A binder for this pentapeptide repeat-containing protein from Chloroflexota faces a mixed surface, where exposed hydrophobic side chains lie among acids, lysines and small polar groups. The chemical problem is to cover the greasy parts without stranding a charge away from water.

Target sequence: MANQQPIDLLRQGVNAWNAWRQGNPGAGPDLNEADLSGVDLSGANLNRVNLSGTKMSGAILSKADLSWSSLVGADLSEANLRGANLSGADLSAANLTLADLSNADLSKAVLIDTNLIEADLSEANLTDADLTGAFLGQANFRGTLVTPEQLNKAKSPDDIP

The starting design was a helical minibinder of 86 residues: QKRREKKIKLIAEILQVVYKEGKKEGKSKEEIEKEIREIAYSAFSEDEVSELIDYILENVSGEKMLNSLITVLGQVRHKKRKEAEQ

Backbone model:
Amino acid sequence: MANQQPIDLLRQGVNAWNAWRQGNPGAGPDLNEADLSGVDLSGANLNRVNLSGTKMSGAILSKADLSWSSLVGADLSEANLRGANLSGADLSAANLTLADLSNADLSKAVLIDTNLIEADLSEANLTDADLTGAFLGQANFRGTLVTPEQLNKAKSPDDIP
Amino acid sequence: QKRREKKIKLIAEILQVVYKEGKKEGKSKEEIEKEIREIAYSAFSEDEVSELIDYILENVSGEKMLNSLITVLGQVRHKKRKEAEQ
């Protein structure tokens, strides 16, 4: 019952969701495996939310706050994450193929076994992110804050200049 | 050696068929990926999943199919790693 309300609020739009978050700061919303494909979540406060296994293909998440959220196994293929805050997020085994992560903050993010094939990571902050086993084929790293040591943990380190 | 290589090649062909036939039958992405996950999870150890991933990256064409297969196999490998840590 209560878990249905957060999903319904989020689908009504970011303003309703953010107002609810302000009124419920101690809540731990659980959106595990929710279908949010193509939904406009730009600017949404999704800090510490459980988004594991969510379907967010094509979602608009520009400038959303996803810090410290769980996105394990989430489908974020082709999502717009421009300027999103993903610091400390757990993106293990997530699908980020073709996602726009330009200017995103991914500092301290866990990107273990994450599919980033053809993702745009230009100007993203990957400081202290864990890229162990990540798939980086044809990803754009122009201006990305990342070290060679981090990239060497990934599956395709030769894809990085 | 030879048996392992044949197994990887055979399973890679099966996964491609599952993807292509599922698309023809109108199955959702989620239904197709669930079938792929079950086959790969049951058939392989973590090391064998890594070898299957390498084989698919080198031998499979079709951008959407490749991305789907790699995503699912990464998830299988991740789960097997977590189980080995327990």
């Amino acid at each position: 019952m209560a878990n249905q309300q957060p999903i319904d609020l989020l689908r009504q739009g970011v303003n309703a969701w953010n107002a609810w978050r302000q009124g419920n700061p101690g809540a731990g919303p659980d959106l595990n495996e929710a279908d949010l494909s193509g939904v406009d979540l730009s600017g949404a406060n999704l800090n510490r939310v459980n988004l594991s296994g969510t379907k967010m293909s094509g979602a608009i998440l520009s400038k959303a706050d996803l810090s410290w959220s769980s996105l394990v196994g989430a489908d974020l293929s082709e999502a717009n994450l421009r300027g999103a805050n993903l610091s400390g997020a757990d993106l293990s085994a997530a699908n980020l193929t073709l996602a726009d992560l330009s200017n995103a903050d991914l500092s301290k993010a866990v990107l273990i076994d994450t599919n980033l094939i053809e993702a745009d990571l230009s100007e993203a902050n990957l400081t202290d992110a864990d890229l162990t086993g990540a798939f980086l084929g044809q990803a754009n790293f122009r201006g990305t804050l990342v070290t060679p040591e981090q990239l060497n943990k990934a599956k395709s380190p030769d894809d990085i200049p | 050696q030879k048996r392992r290589e044949k197994k990887i090649k055979l399973i890679a062909e099966i996964l491609q068929v599952v993807y292509k036939e599922g698309k023809k039958e109108g199955k959702s992405k989620e239904e197709i990926e669930k079938e792929i996950r079950e086959i790969a999870y049951s058939a392989f150890s973590e090391d064998e999943v890594s070898e299957l991933i390498d084989y698919i990256l080198e031998n499979v064409s079709g951008e959407k199919m490749l991305n789907s297969l790699i995503t699912v196999l990464g998830q299988v490998r991740h789960k097997k790693r977590k189980e080995a840590e327990q």

All structures and binding outcomes here were computed, and none was measured. Each mutant carried one or more swaps in the binder and was compared with the template, meaning the best design up to that point.

## I70Q/G74K

On binder helix 4, I70 rested against the target's F135, while G74 only grazed target residues D113 and F135. This mutant was predicted to bind worse, and it had no reliable docked position. Glutamine may have spoiled a hydrophobic contact, or lysine may have crowded the space that glycine left open. The two effects could not be separated.

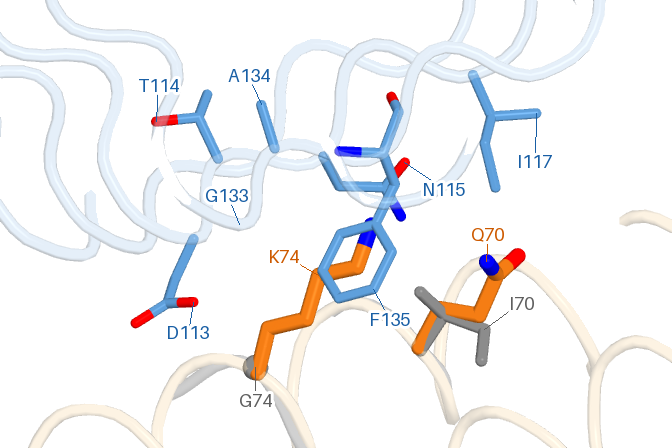
I70Q/G74K overlaid on the template's pose, with old side chains gray, new ones orange and target residues, including D113 and F135, blue. Only one of the repeated predictions is pictured each time, with dashes for its possible hydrogen bonds; only those that persist from model to model count as bonds in the text.

## R77Y

R77, also on helix 4, formed a salt bridge with target D113 and hydrogen-bonded to the backbone of target G133, though it lay near the target's positive K155. Here R77Y lowered predicted binding, leaving the binder's placement uncertain. A rigid, neutral ring probably could not reproduce arginine's polar links.

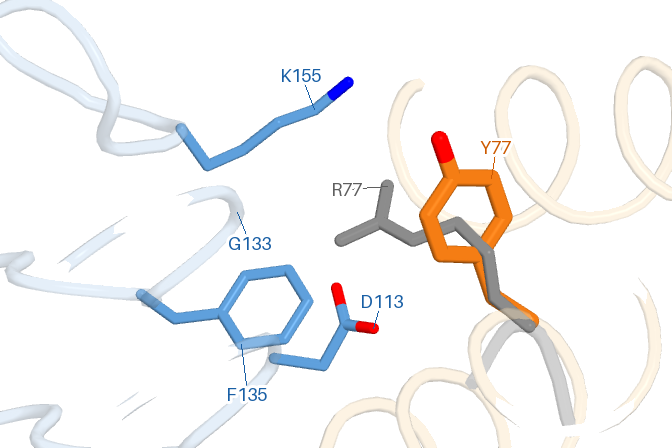
R77Y overlaid on the template's pose beside target D113, G133, F135 and K155.

## E30K

E30 on helix 2 paired with the target's K55 in a salt bridge. With its charge reversed, modelled affinity fell below the template's, and no convincing complex emerged. The swap likely turned an attraction into repulsion between two lysines.

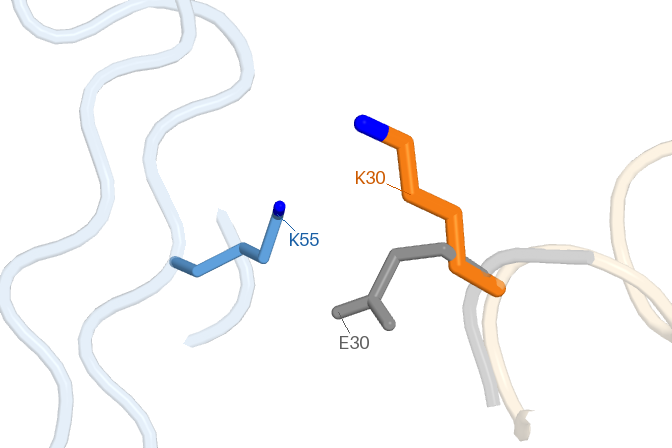
E30K beside target K55.

## I11L

I11 on helix 1 had no lasting contact with the target. Swapping it for leucine was expected to strengthen the complex greatly, and this mutant became the template. L11 made no lasting contact either, so the interface does not explain the gain. Leucine favors helices more than isoleucine does and may have steadied the binder's own fold.

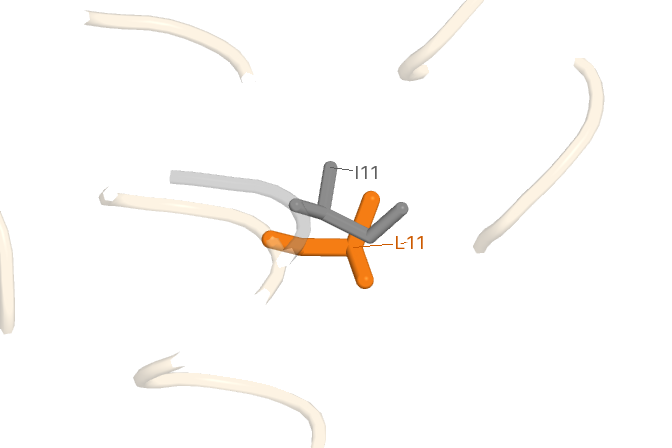
I11L, with no target residue close enough to draw.

## H78Y

H78 on helix 4 lay against target S92, A93 and D113. What H78Y produced was tighter predicted binding, and the swap was kept. Tyrosine held those contacts and also reached the target's V72 and I112. Its larger ring probably covered hydrophobic surface that histidine had left exposed.

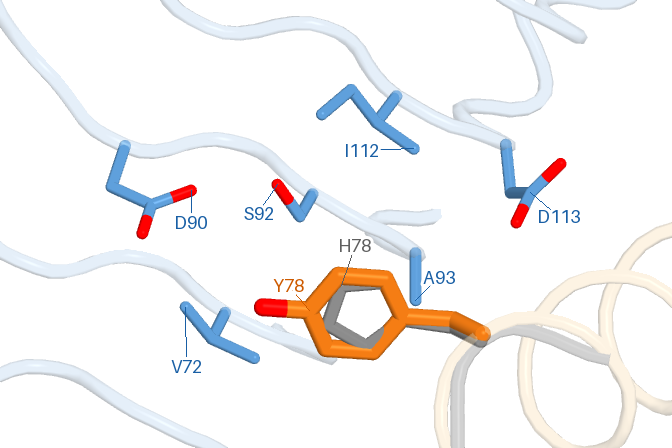
H78Y among target V72, S92, A93, I112 and D113.

## N67Y/R77H

N67 on helix 4 touched target T97 and made a backbone hydrogen bond with target N115, while R77 held target D113 and G133. The double mutant was predicted to bind about as well as the template, which stayed in place.

Y67 kept asparagine's contacts, spread onto target L98 and I117, and hydrogen-bonded to target E118. H77 touched and hydrogen-bonded to D113 but gave up the salt bridge and the G133 bond. Elsewhere, binder S50 gained a hydrogen bond to target K155 and binder R81 met target I112, while binder K29 and Y78 let go of target S77 and V72, respectively. Gains and losses may have cancelled.

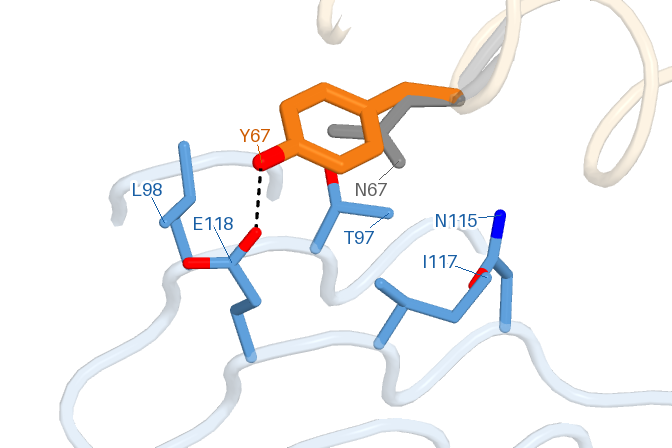
N67Y with target T97, L98, N115, I117 and E118.

## R77H

This time the arginine linking to target D113 and G133 was replaced on its own. Here the swap sharply lowered computed binding. Histidine again offered D113 a hydrogen bond in place of a salt bridge and lost G133, probably because it is shorter and mostly neutral. Binder S50 and K29 changed contacts as before. Since the previous mutant differed only by N67Y, that tyrosine had apparently offset a substantial cost.

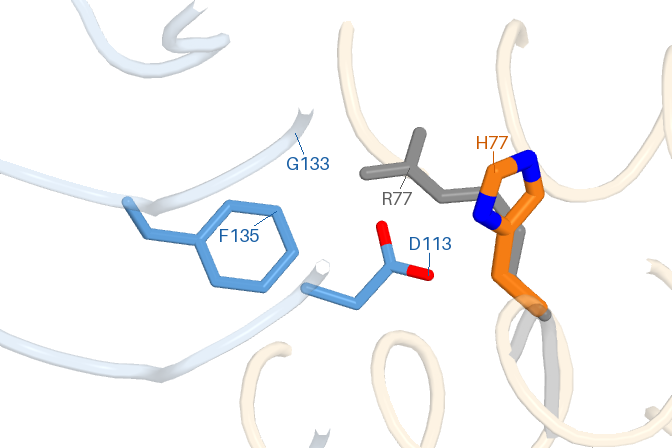
R77H near target D113, G133 and F135.

## I53A

I53 on helix 3 leaned on the target's F135. After it was trimmed to alanine, predicted affinity stayed about level, and the template was retained. A53 still touched F135, and binder R77 added close contact with target D113. A methyl group seemed to be enough here.

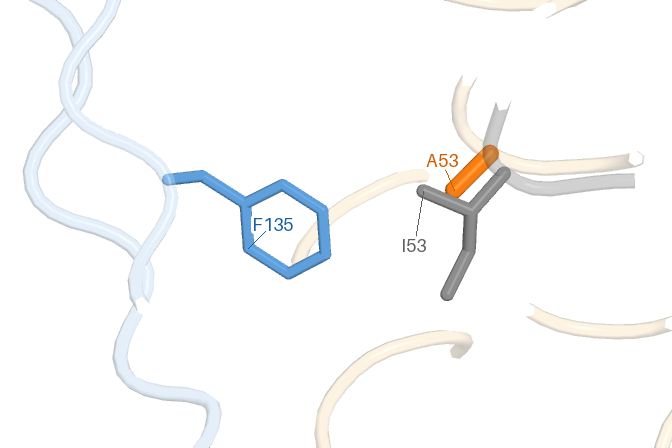
I53A beside target F135.

## E63R/N67Y

E63 on helix 4 sat against target E118, acid beside acid, and N67 contacted target T97 and N115. Together, these swaps were expected to strengthen the complex, and both entered the template.

R63 formed a salt bridge with E118. Y67 lay across target T97, L98, I117 and E118, hydrogen-bonding to E118 and keeping the backbone bond with N115. Charge pairing and broader hydrophobic coverage could both have helped. The earlier comparison supported a role for tyrosine, but E63R was never tested alone.

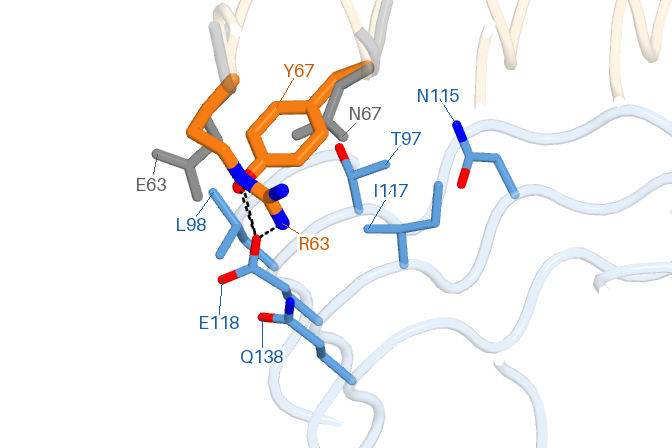
E63R/N67Y near target T97, L98, N115, I117 and E118.

## I53F

The helix 3 isoleucine touching target F135 was next exchanged for phenylalanine. The result was much weaker predicted binding, with no trustworthy docking arrangement. Aromatic rings often pack well together, but this spot accepted both alanine and isoleucine and may simply have lacked room for a ring.

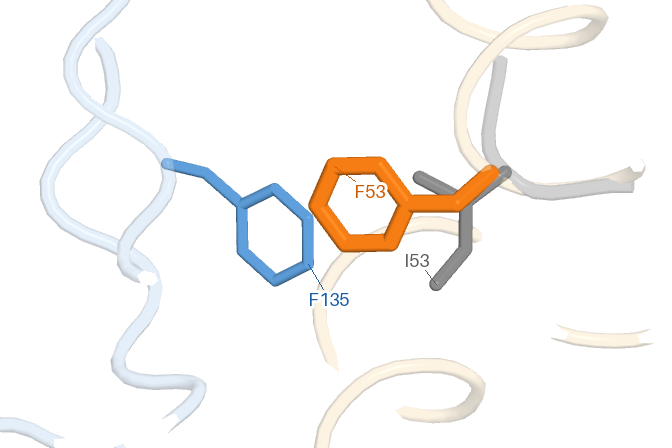
I53F overlaid on the template's pose beside target F135.

## E25K

E25 on helix 1 had no regular partner on the target. The lysine mutant was predicted to bind about the same and was not kept. K25 found no partner either, which probably explains why reversing this charge mattered so little.

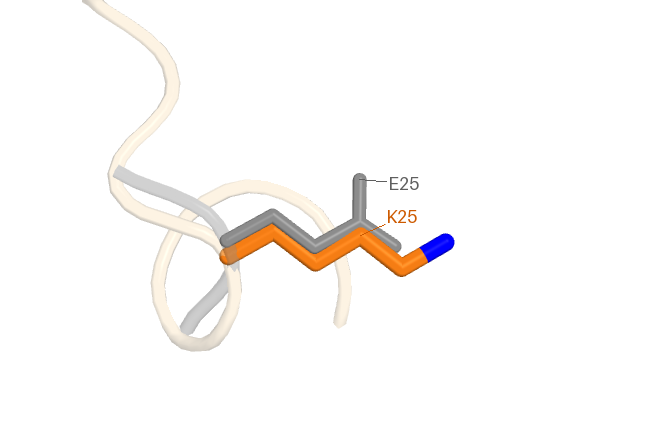
E25K, with no target residue within drawing range.

## I53A/S61K/V72A

I53 contacted target F135, whereas the binder's loop residue S61 and its own V72, on helix 4, had no persistent target contacts. Modelled affinity improved over the template, and all three swaps were carried forward.

A53 still met F135, K61 and A72 formed no stable contacts, and binder R81 settled against target D113. Because I53A alone had been neutral in an earlier template, the gain may have come from the other swaps or from the combination. The contacts do not settle which.

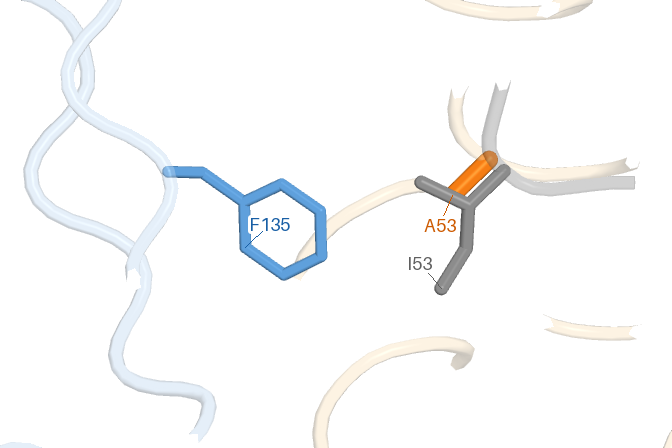
The I53A swap of I53A/S61K/V72A beside target F135.

## L15G/R77H

L15 on helix 1 did not consistently touch the target, while R77 lay against target D113, salt-bridged to it and bonded to target G133. This pair was expected to leave the complex about as strong as before, so it was not adopted.

G15 gained no contact, and H77 touched and hydrogen-bonded to D113. Binder S50 bonded to target K155, and binder R81 shifted its packing from target D113 to I112. Both mutants that tolerated histidine contained Y67, suggesting that tyrosine cushioned the loss of arginine, although the part played by L15G was not isolated.

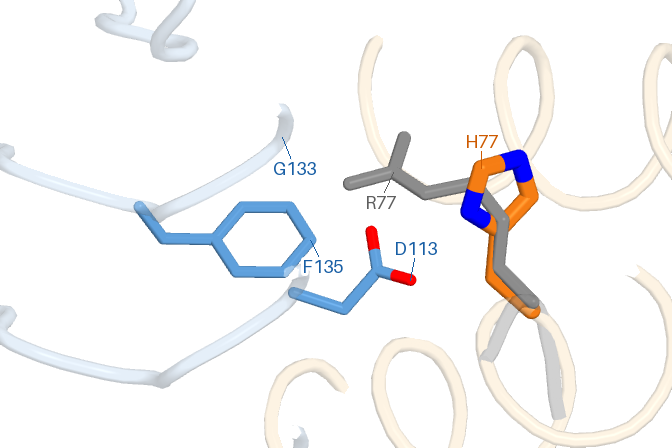
The R77H swap of L15G/R77H near target D113, G133 and F135.

## K80L

K80 lay on helix 4 but had no sustained contact with the target. K80L produced essentially unaltered predicted binding, and the template stood. Leucine did not engage the target either, so its hydrophobic side chain presumably had nothing there to cover.

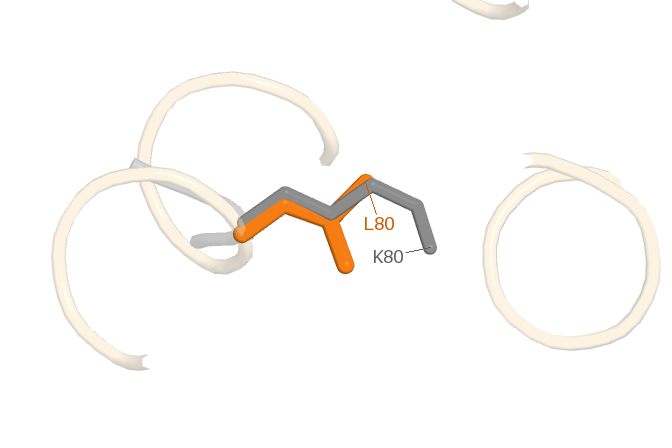
K80L, with no target residue near enough to show.

## S45N

S45 sat in a binder loop without a steady target partner. This mutant was predicted to bind worse and was dropped. N45 also lacked a partner, but binder R77 lost its hydrogen bond to the backbone of target G133. The loop change may have shifted the binder indirectly, though the contacts do not show how.

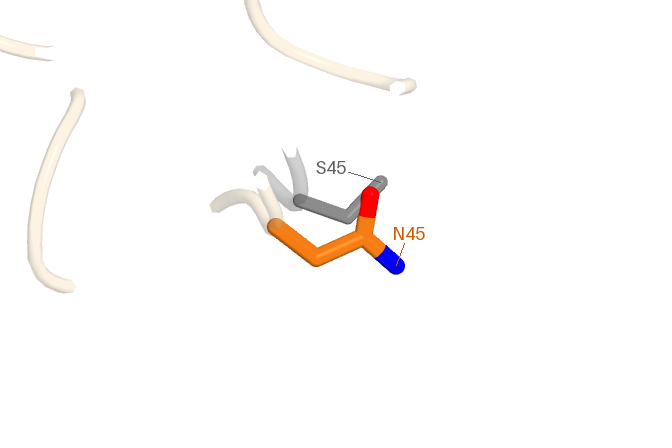
S45N, with no target residue close enough to appear.

## What this target wants

The best design combined I11L, I53A, S61K, E63R, N67Y, V72A and H78Y. It was predicted to bind far better than the start, with a confidently modelled interface.

Final sequence: QKRREKKIKLLAEILQVVYKEGKKEGKSKEEIEKEIREIAYSAFSEDEVSELADYILENVKGRKMLYSLITALGQVRYKKRKEAEQ

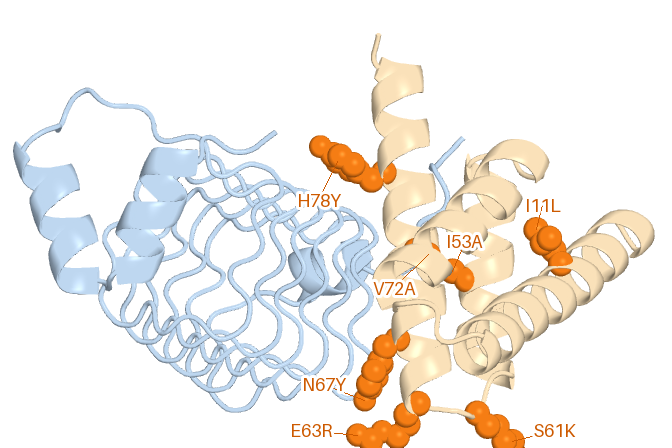
The final complex, with the target pale blue, the binder pale orange and side chains that differ from the start shown as orange spheres.

The predictions favor an interface carried by binder helix 4. Tyrosine suits position 67, over target L98 and I117, and position 78, over target V72 and I112. Between them, binder T71 and Q75 hydrogen-bond to target N115 and the backbone of target A93. Aliphatic side chains at binder positions 53, 57 and 70 surround target F135, with alanine sufficient at 53.

Around these contacts, the models favor complementary charges: binder R77 and R81 at target D113, binder R63 at target E118, and binder K29 at target D75. They argue against phenylalanine at 53, lysine at 30, the I70Q/G74K pair and tyrosine at 77, where histidine was tolerated only alongside Y67. Binder positions that make no steady target contact deserve attention too, since the predictions preferred leucine at 11 and serine at 45.